User: The target is a carboxypeptidase regulatory-like domain-containing protein from Blastopirellula. How does this 65-residue minibinder sit on it?

Starting design: DRAVRRRYLNFLRRYLRHMRRQIRNGPRRSPGEQREAIEDLYYIMSRRVGPIDEREFLRLAEALA

Target: MPKTNFTNRKPLCSAARSSLWVCGLLAFAGCGGSTYDVAPVKGQVTLDGEPIPQTSVMFLPDSGRPAVAITDEQGNYELAYTRDSRGAPPGIYRVEISTAALLSFPKPSDEKFPARYNTETELVYEVKDEINLIDFHLQKK

Structure prediction before any mutation:
């Protein structure tokens, strides 16, 4: 079932605030943090068929902050956008996938992925306004 | 210890480089918007790589900005 309501408007907390004189006794805790309209993005990262754990996944937009993830022991990832939002806003992204990005003092051999997947990334993906299952089955050669 | 604190240095550098590139190429961003993004990154990272001292993370982010 497609999520046709994923673009649900940020409800302004003010809808409940229009009668603020009486509600002043209830004290409005301001809406904490920013909310974003994000679409879920998850999948698996493999290199020559092998799931690669502890791999940085960054979705880089033309504007706005990156959406980021780190793969688990099975090579699976789920993007996070804020502390409370998982996914990325719909749009076109360049994607960087790297093992060395998570190391303090990487040596060249610490990077398992060719440069075409990170520093010179050729990965371009669309995040759609739906649940996005995006696997990165990458090749060393 | 210091080695643990530097664990994410390259990841933080890549993230901040992208944010800076957008500032150069787009509308001016407020300092509050950038700080919020860095704070969110702290919480995202701490869930995946273990507890990190927030003050130390913010100092590293500020030094790299």
């Amino acid at each position: 079932m497609p999520k046709t309501n994923f673009t649900n408007r940020k409800p302004l907390c003010s809808a409940a605030r229009s009668s603020l004189w009486v509600c002043g006794l209830l004290a409005f805790a301001g809406c904490g943090g920013s909310t974003y309209d994000v679409a879920p993005v998850k999948g698996q990262v493999t290199l020559d068929g092998e799931p690669i754990p502890q791999t940085s996944v960054m979705f880089l937009p033309d504007s706005g902050r990156p959406a980021v993830a780190i793969t688990d022991e099975q090579g699976n990832y789920e993007l996070a956008y804020t502390r409370d939002s998982r996914g990325a806003p719909p749009g076109i992204y360049r994607v960087e996938i790297s093992t060395a990005a998570l190391l303090s003092f990487p040596k060249p051999s610490d990077e398992k992925f060719p440069a075409r997947y990170n520093t010179e990334t050729e990965l371009v993906y669309e995040v759609k306004d739906e649940i996005n299952l995006i696997d990165f089955h990458l090749q060393k050669k | 210890d210091r080695a643990v604190r530097r664990r994410y240095l390259n990841f933080l550098r890549r993230y901040l480089r992208h944010m800076r590139r957008q500032i150069r190429n787009g509308p001016r961003r407020s300092p509050g918007e950038q700080r919020e993004a860095i704070e969110d990154l702290y919480y995202i990272m701490s869930r995946r790589v273990g507890p990190i001292d927030e003050r130390e993370f913010l100092r590293l982010a500020e030094a790299l900005a």

Reply: All structures and outcomes here are computed, not measured. The binder uses two helices. On helix 1, Phe11, Tyr15 and His18 cover a hydrophobic target surface that includes Met58, Leu60, Pro66 and Val68. On helix 2, Asp40 forms salt bridges with target Arg65 and Arg83, while Ile44 rests against target Val68, Ala80 and Thr82.

User: What happens with Glu36 to Ser and Ile44 to Thr?

Reply: The pair is predicted to be tolerated without gain, so the starting design remains the current lead. Position 36 loses its hydrogen bonds to target Ser34, and the smaller Thr44 retains only target Ala80. Binder Arg7 gains hydrogen bonds to target Gln54 and Leu102, which may compensate.

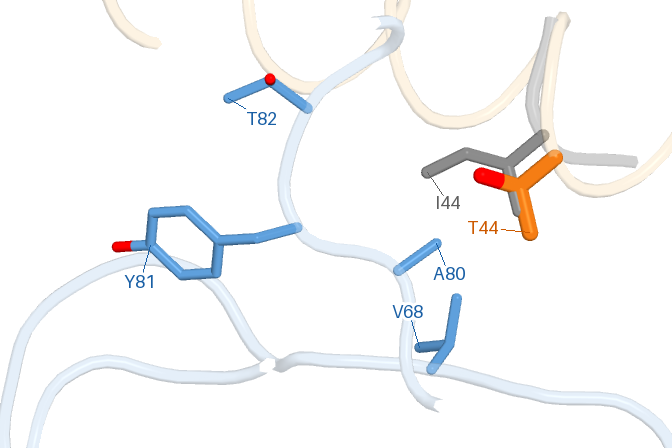
Ile44 to Thr near target Val68, Ala80 and Thr82, with the old side chain gray, the new one orange and target residues blue. Only one of the repeated predictions is pictured each time, with dashes for its possible hydrogen bonds; only those that persist from model to model count as bonds in the text.

User: What about Arg14 to Ala with Arg29 to Tyr?

Reply: Affinity is expected to stay about the same, and neither is kept. On helix 1, Ala14 gives up a salt bridge to target Glu96. In the loop between the helices, Tyr29 hydrogen bonds to the backbone of target Gly64, which arginine only grazed. These effects may offset each other.

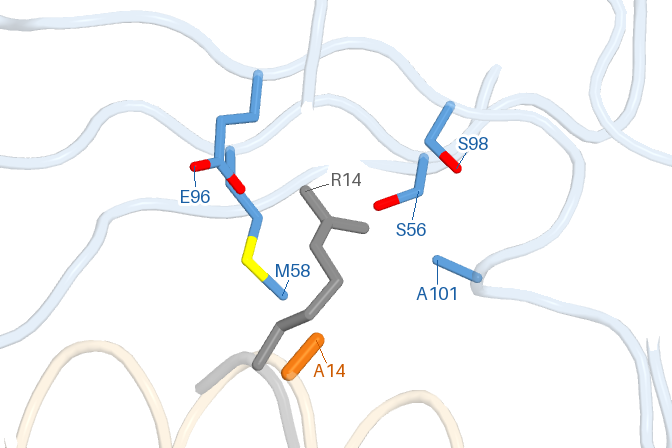
Arg14 to Ala, with target Met58, Glu96 and Ala101.

User: And Ile44 to Leu?

Reply: This is predicted to be severely damaging. No reliable binding pose emerges, so there are no new contacts to read. Isoleucine and the tolerated threonine both branch next to the backbone, while leucine branches farther out, suggesting that shape matters beside target Ala80.

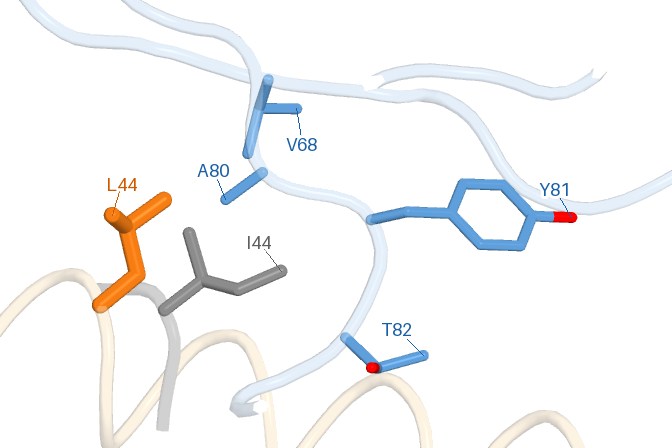
Ile44 to Leu, with target Val68, Ala80 and Thr82.

User: How does Asp40 to Tyr fare?

Reply: It is expected to hurt badly, and the binder again cannot be placed with confidence. A bulky, neutral ring probably cannot replace a compact carboxylate that pairs with both target Arg65 and Arg83.

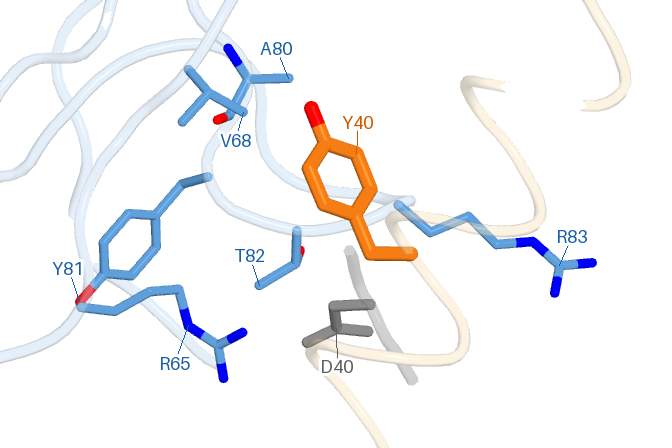
Asp40 to Tyr, with target Arg65, Thr82 and Arg83.

User: What about Met19 to Ala, on helix 1?

Reply: The substitution is predicted to be tolerated, leaving the current lead in place. Methionine lay against target Arg65, whereas alanine makes no lasting contact. That packing seems dispensable, though new hydrogen bonds from binder Arg7 may cover the loss.

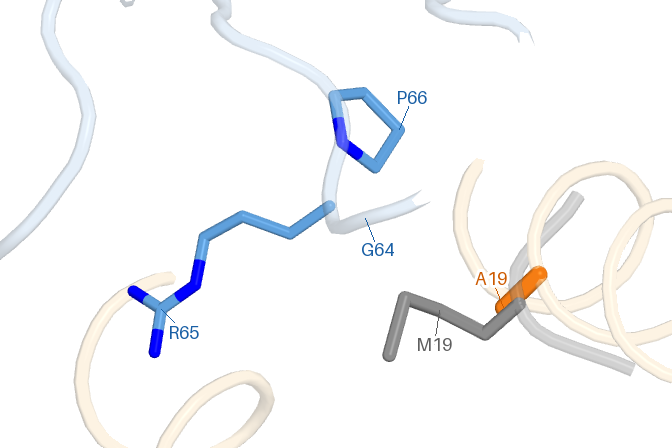
Met19 to Ala, with target Gly64, Arg65 and Pro66.

User: And Asp40 to Glu?

Reply: That is expected to reduce affinity. Glutamate keeps the salt bridge to target Arg83 but loses target Arg65, and binder Glu39 loses its own bridge to target Arg83. The charge is unchanged, so the extra methylene probably misplaces the carboxylate.

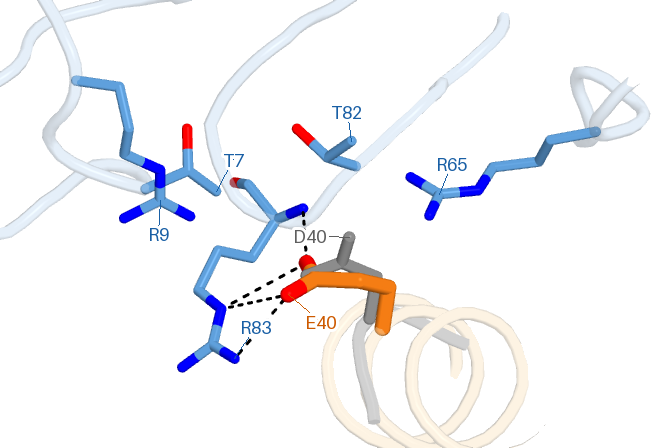
Asp40 to Glu, with target Arg65, Thr82 and Arg83.

User: What does Tyr15 to Ala do?

Reply: It is predicted to be highly damaging, leaving no dependable pose. The tyrosine ring covered target Pro66 and Val68, and a methyl group is presumably too small for that nonpolar surface.

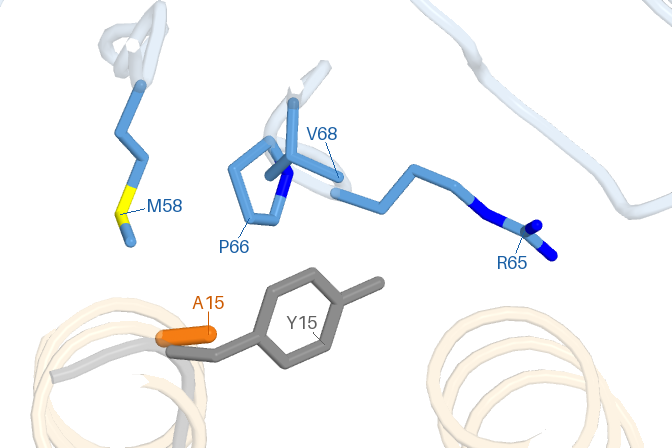
Tyr15 to Ala, with target Met58, Pro66 and Val68.

User: The next step is Arg47 to Asp, just past helix 2.

Reply: This is expected to enhance affinity greatly, and the variant becomes the current lead. Arginine hydrogen bonded to the backbone of target Arg83, while aspartate only brushes target Arg86. Binder Asn10 also gains a hydrogen bond to the backbone of target Ala100. An acid might suit the nearby target arginines, but the contacts do not explain so large a gain.

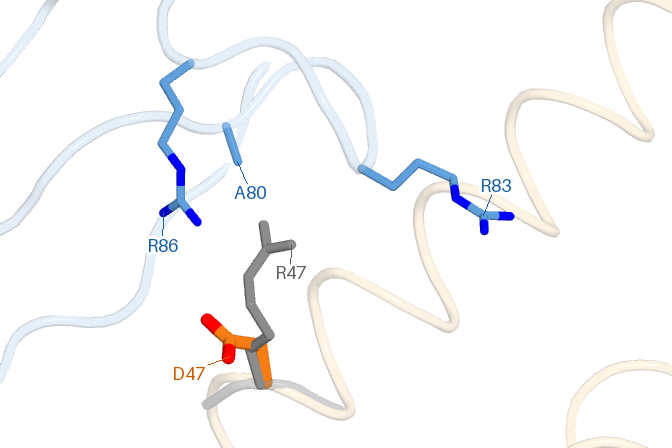
Arg47 to Asp, with target Ala80, Arg83 and Arg86.

User: What about Arg14 to Met?

Reply: It is expected to hurt. Methionine still lies against target Ala101 but cannot make the hydrogen bond that arginine now forms with target Ser98. Since alanine was tolerated here in an earlier pair, that lost bond may be only part of the reason.

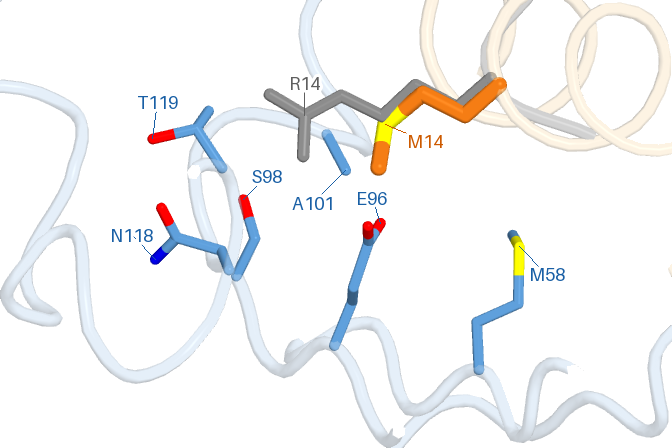
Arg14 to Met, with target Glu96, Ser98 and Ala101.

User: And Arg6 to Asn together with Pro27 to Arg?

Reply: The pair is predicted to be advantageous, and both join the current lead. On helix 1, position 6 trades a backbone hydrogen bond to target Ser104 for packing against target Ser104 and Phe105. In the loop, where proline had no stable contact, Arg27 hydrogen bonds to the backbone of target Asp62 and touches target Ser63. Neither substitution can be credited alone.

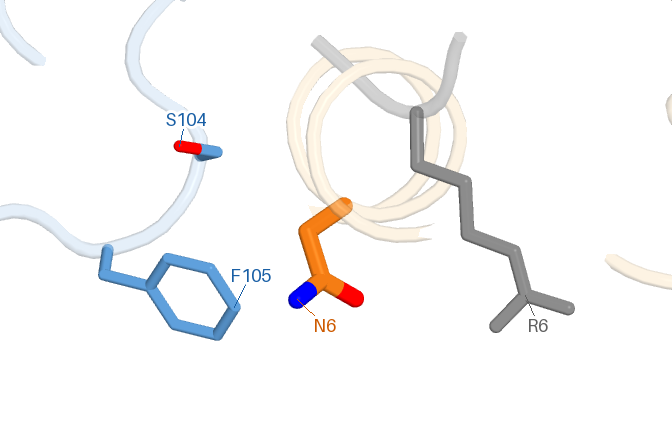
Arg6 to Asn, with target Ser104 and Phe105.

User: How about Tyr15 to Leu?

Reply: Leucine is expected to reduce affinity sharply. It keeps target Pro66 and reaches target Met58 but loses target Val68, while binder Arg48 comes near the like charge of target Arg86. Together with the alanine result, this suggests the site needs a broad ring.

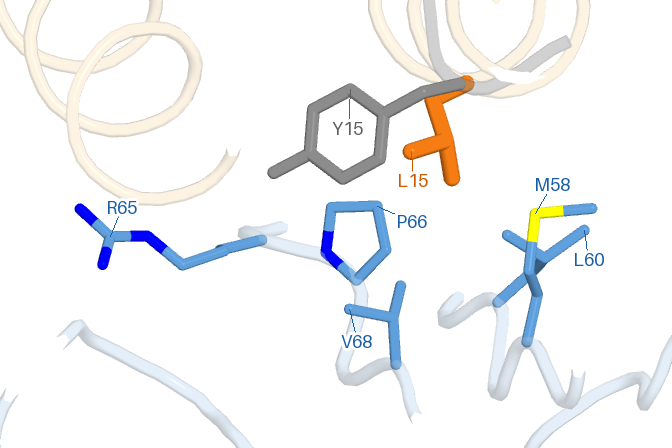
Tyr15 to Leu, with target Met58, Pro66 and Val68.

User: What does Arg28 to Gly do in the loop?

Reply: It is expected to help, and it is carried forward. Neither residue holds a contact with the target, but the neighbors gain some: binder Arg27 and Arg29 hydrogen bond to target Ser63, and the latter also meets target Gly64. Glycine's backbone freedom may let the loop settle better.

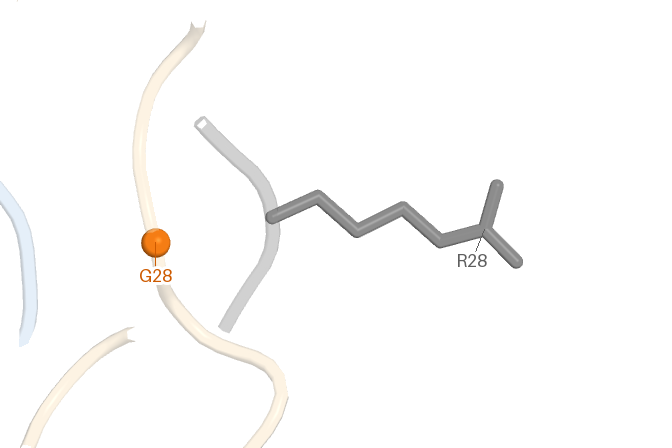
Arg28 to Gly, with no target residue close enough to show.

User: And His18 to Phe?

Reply: This step is predicted to be damaging. Phenylalanine preserves the packing against target Leu60, Pro61 and Pro66, but lacks a ring nitrogen to hydrogen bond with the backbone of target Pro61. That polar contact appears to matter.

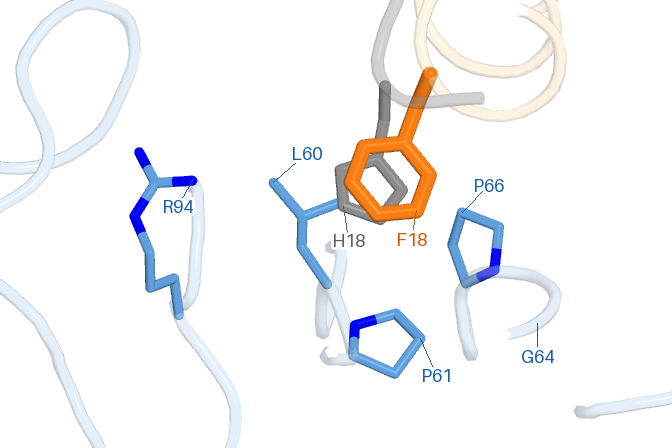
His18 to Phe, with target Leu60, Pro61 and Pro66.

User: What about Ser46 to Ala, at the end of helix 2?

Reply: No real change in affinity is expected, and serine stays. Neither side chain engages the target consistently, so the hydroxyl seems to contribute little.

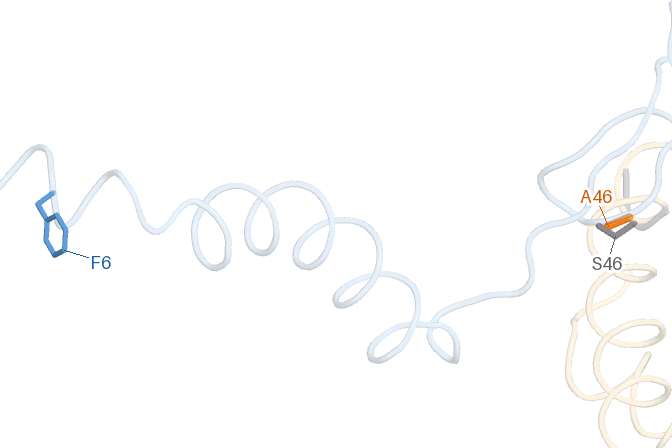
Ser46 to Ala, with target Phe6.

User: And Asp47 to Asn?

Reply: It is predicted to be tolerated, and the current lead keeps aspartate. Neither residue has a lasting target contact, though binder Met45 gains packing against target Ile70. The negative charge appears unnecessary at this stage.

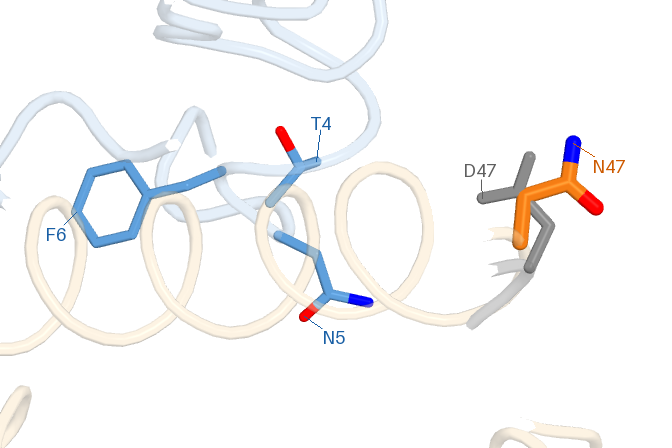
Asp47 to Asn, with target Thr4, Asn5 and Phe6.

User: What does Arg29 to Tyr do on its own?

Reply: Here it is expected to hurt severely. The hydrogen bond to target Ser63 gives way to one with the backbone of target Arg65, the binder shifts, and its Asn6 leaves target Ser104 and Phe105. This substitution was tolerated in an earlier pair, so its effect probably depends on the surrounding sequence, including the altered loop.

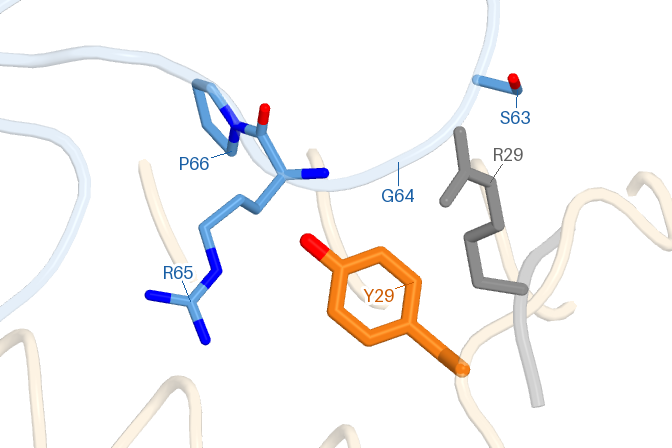
Arg29 to Tyr, with target Ser63, Gly64 and Arg65.

User: How does Glu36 to Asn fare?

Reply: It is expected neither to help nor to hurt, and is not adopted. Asparagine loses the hydrogen bond to target Ser34 and only skims target Arg65. As with serine earlier, that bond looks expendable.

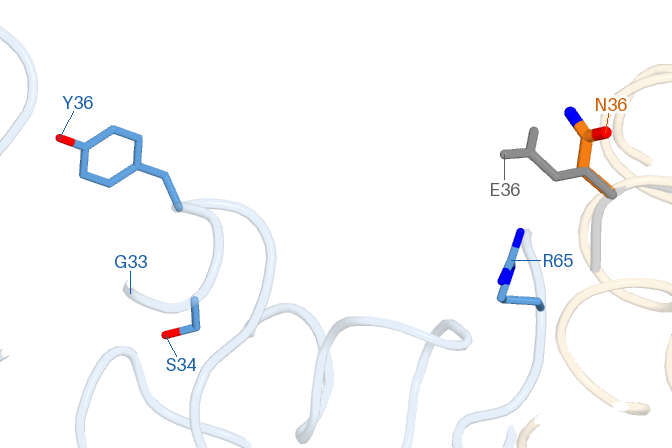
Glu36 to Asn, with target Ser34 and Arg65.

User: And Asp47 to Arg?

Reply: Restoring arginine is predicted to be tolerated, though aspartate stays in the current lead. Neither maintains a target contact now. The large earlier benefit of aspartate may have depended on the rest of that design, and the contacts do not show why.

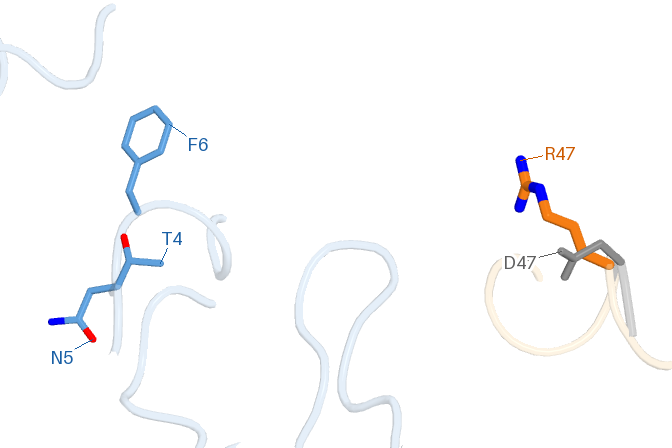
Asp47 to Arg, with target Thr4, Asn5 and Phe6.

User: What about His18 to Arg?

Reply: It is expected to reduce affinity greatly. Arginine keeps target Leu60 and gains a salt bridge to target Glu96, but abandons target Pro61 and Pro66, including the backbone hydrogen bond. Binder Asn6 and Arg7 also lose packing. A new charge pair apparently cannot replace the fit of a compact polar ring.

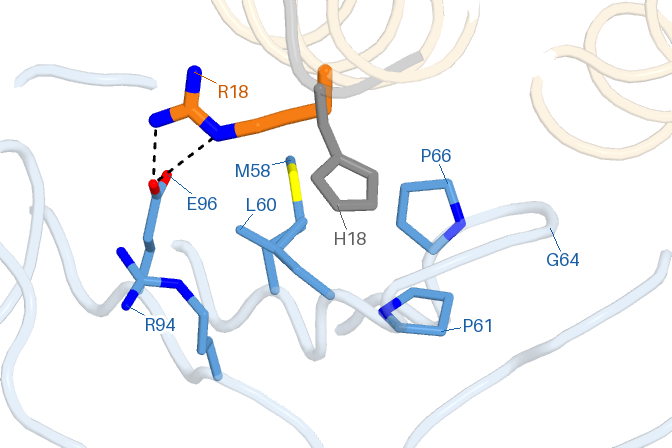
His18 to Arg, with target Leu60, Pro61, Pro66 and Glu96.

User: Which design comes out best overall?

Reply: The one carrying Arg6 to Asn, Pro27 to Arg, Arg28 to Gly and Arg47 to Asp. Together these are expected to enhance affinity greatly over the start, and the interface is predicted with confidence.

Final design: DRAVRNRYLNFLRRYLRHMRRQIRNGRGRSPGEQREAIEDLYYIMSDRVGPIDEREFLRLAEALA

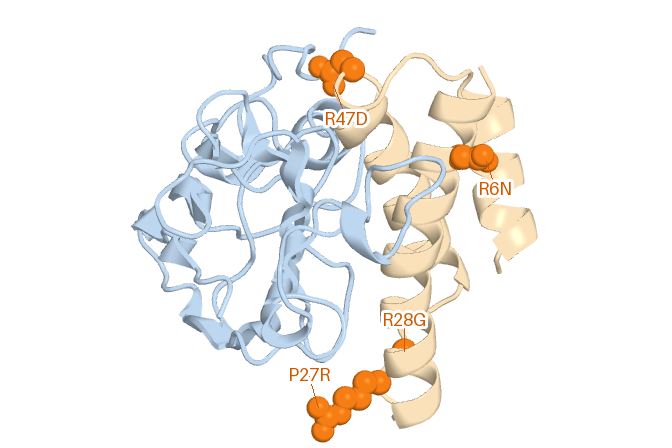
The final complex, with the target pale blue, the binder pale orange and side chains that differ from the start as orange spheres.

User: So what does this target want from a binder?

Reply: The predictions favor rings along helix 1: a broad aromatic at binder position 15 over target Pro66 and Val68, and histidine at 18, which both packs and hydrogen bonds at target Pro61. Binder Phe11 covers target Met58, Val68 and Leu102, though it is never varied, and arginine is preferred to methionine at 14.

On helix 2, they favor a short acid at 40 between target Arg65 and Arg83, and a side chain branched near the backbone at 44. In the loop, they favor glycine at 28, flanked by arginines that reach target Asp62 through Gly64. Binder positions 19, 36 and 46 accept the substitutions tried, as does 47 in the final design.

They disfavor shrinking binder Tyr15, replacing His18 with phenylalanine or arginine, enlarging Asp40, placing leucine at 44, or putting tyrosine at 29 in the final loop. Keeping the same charge or hydrophobicity does not guarantee predicted affinity here, because length and shape appear to count too.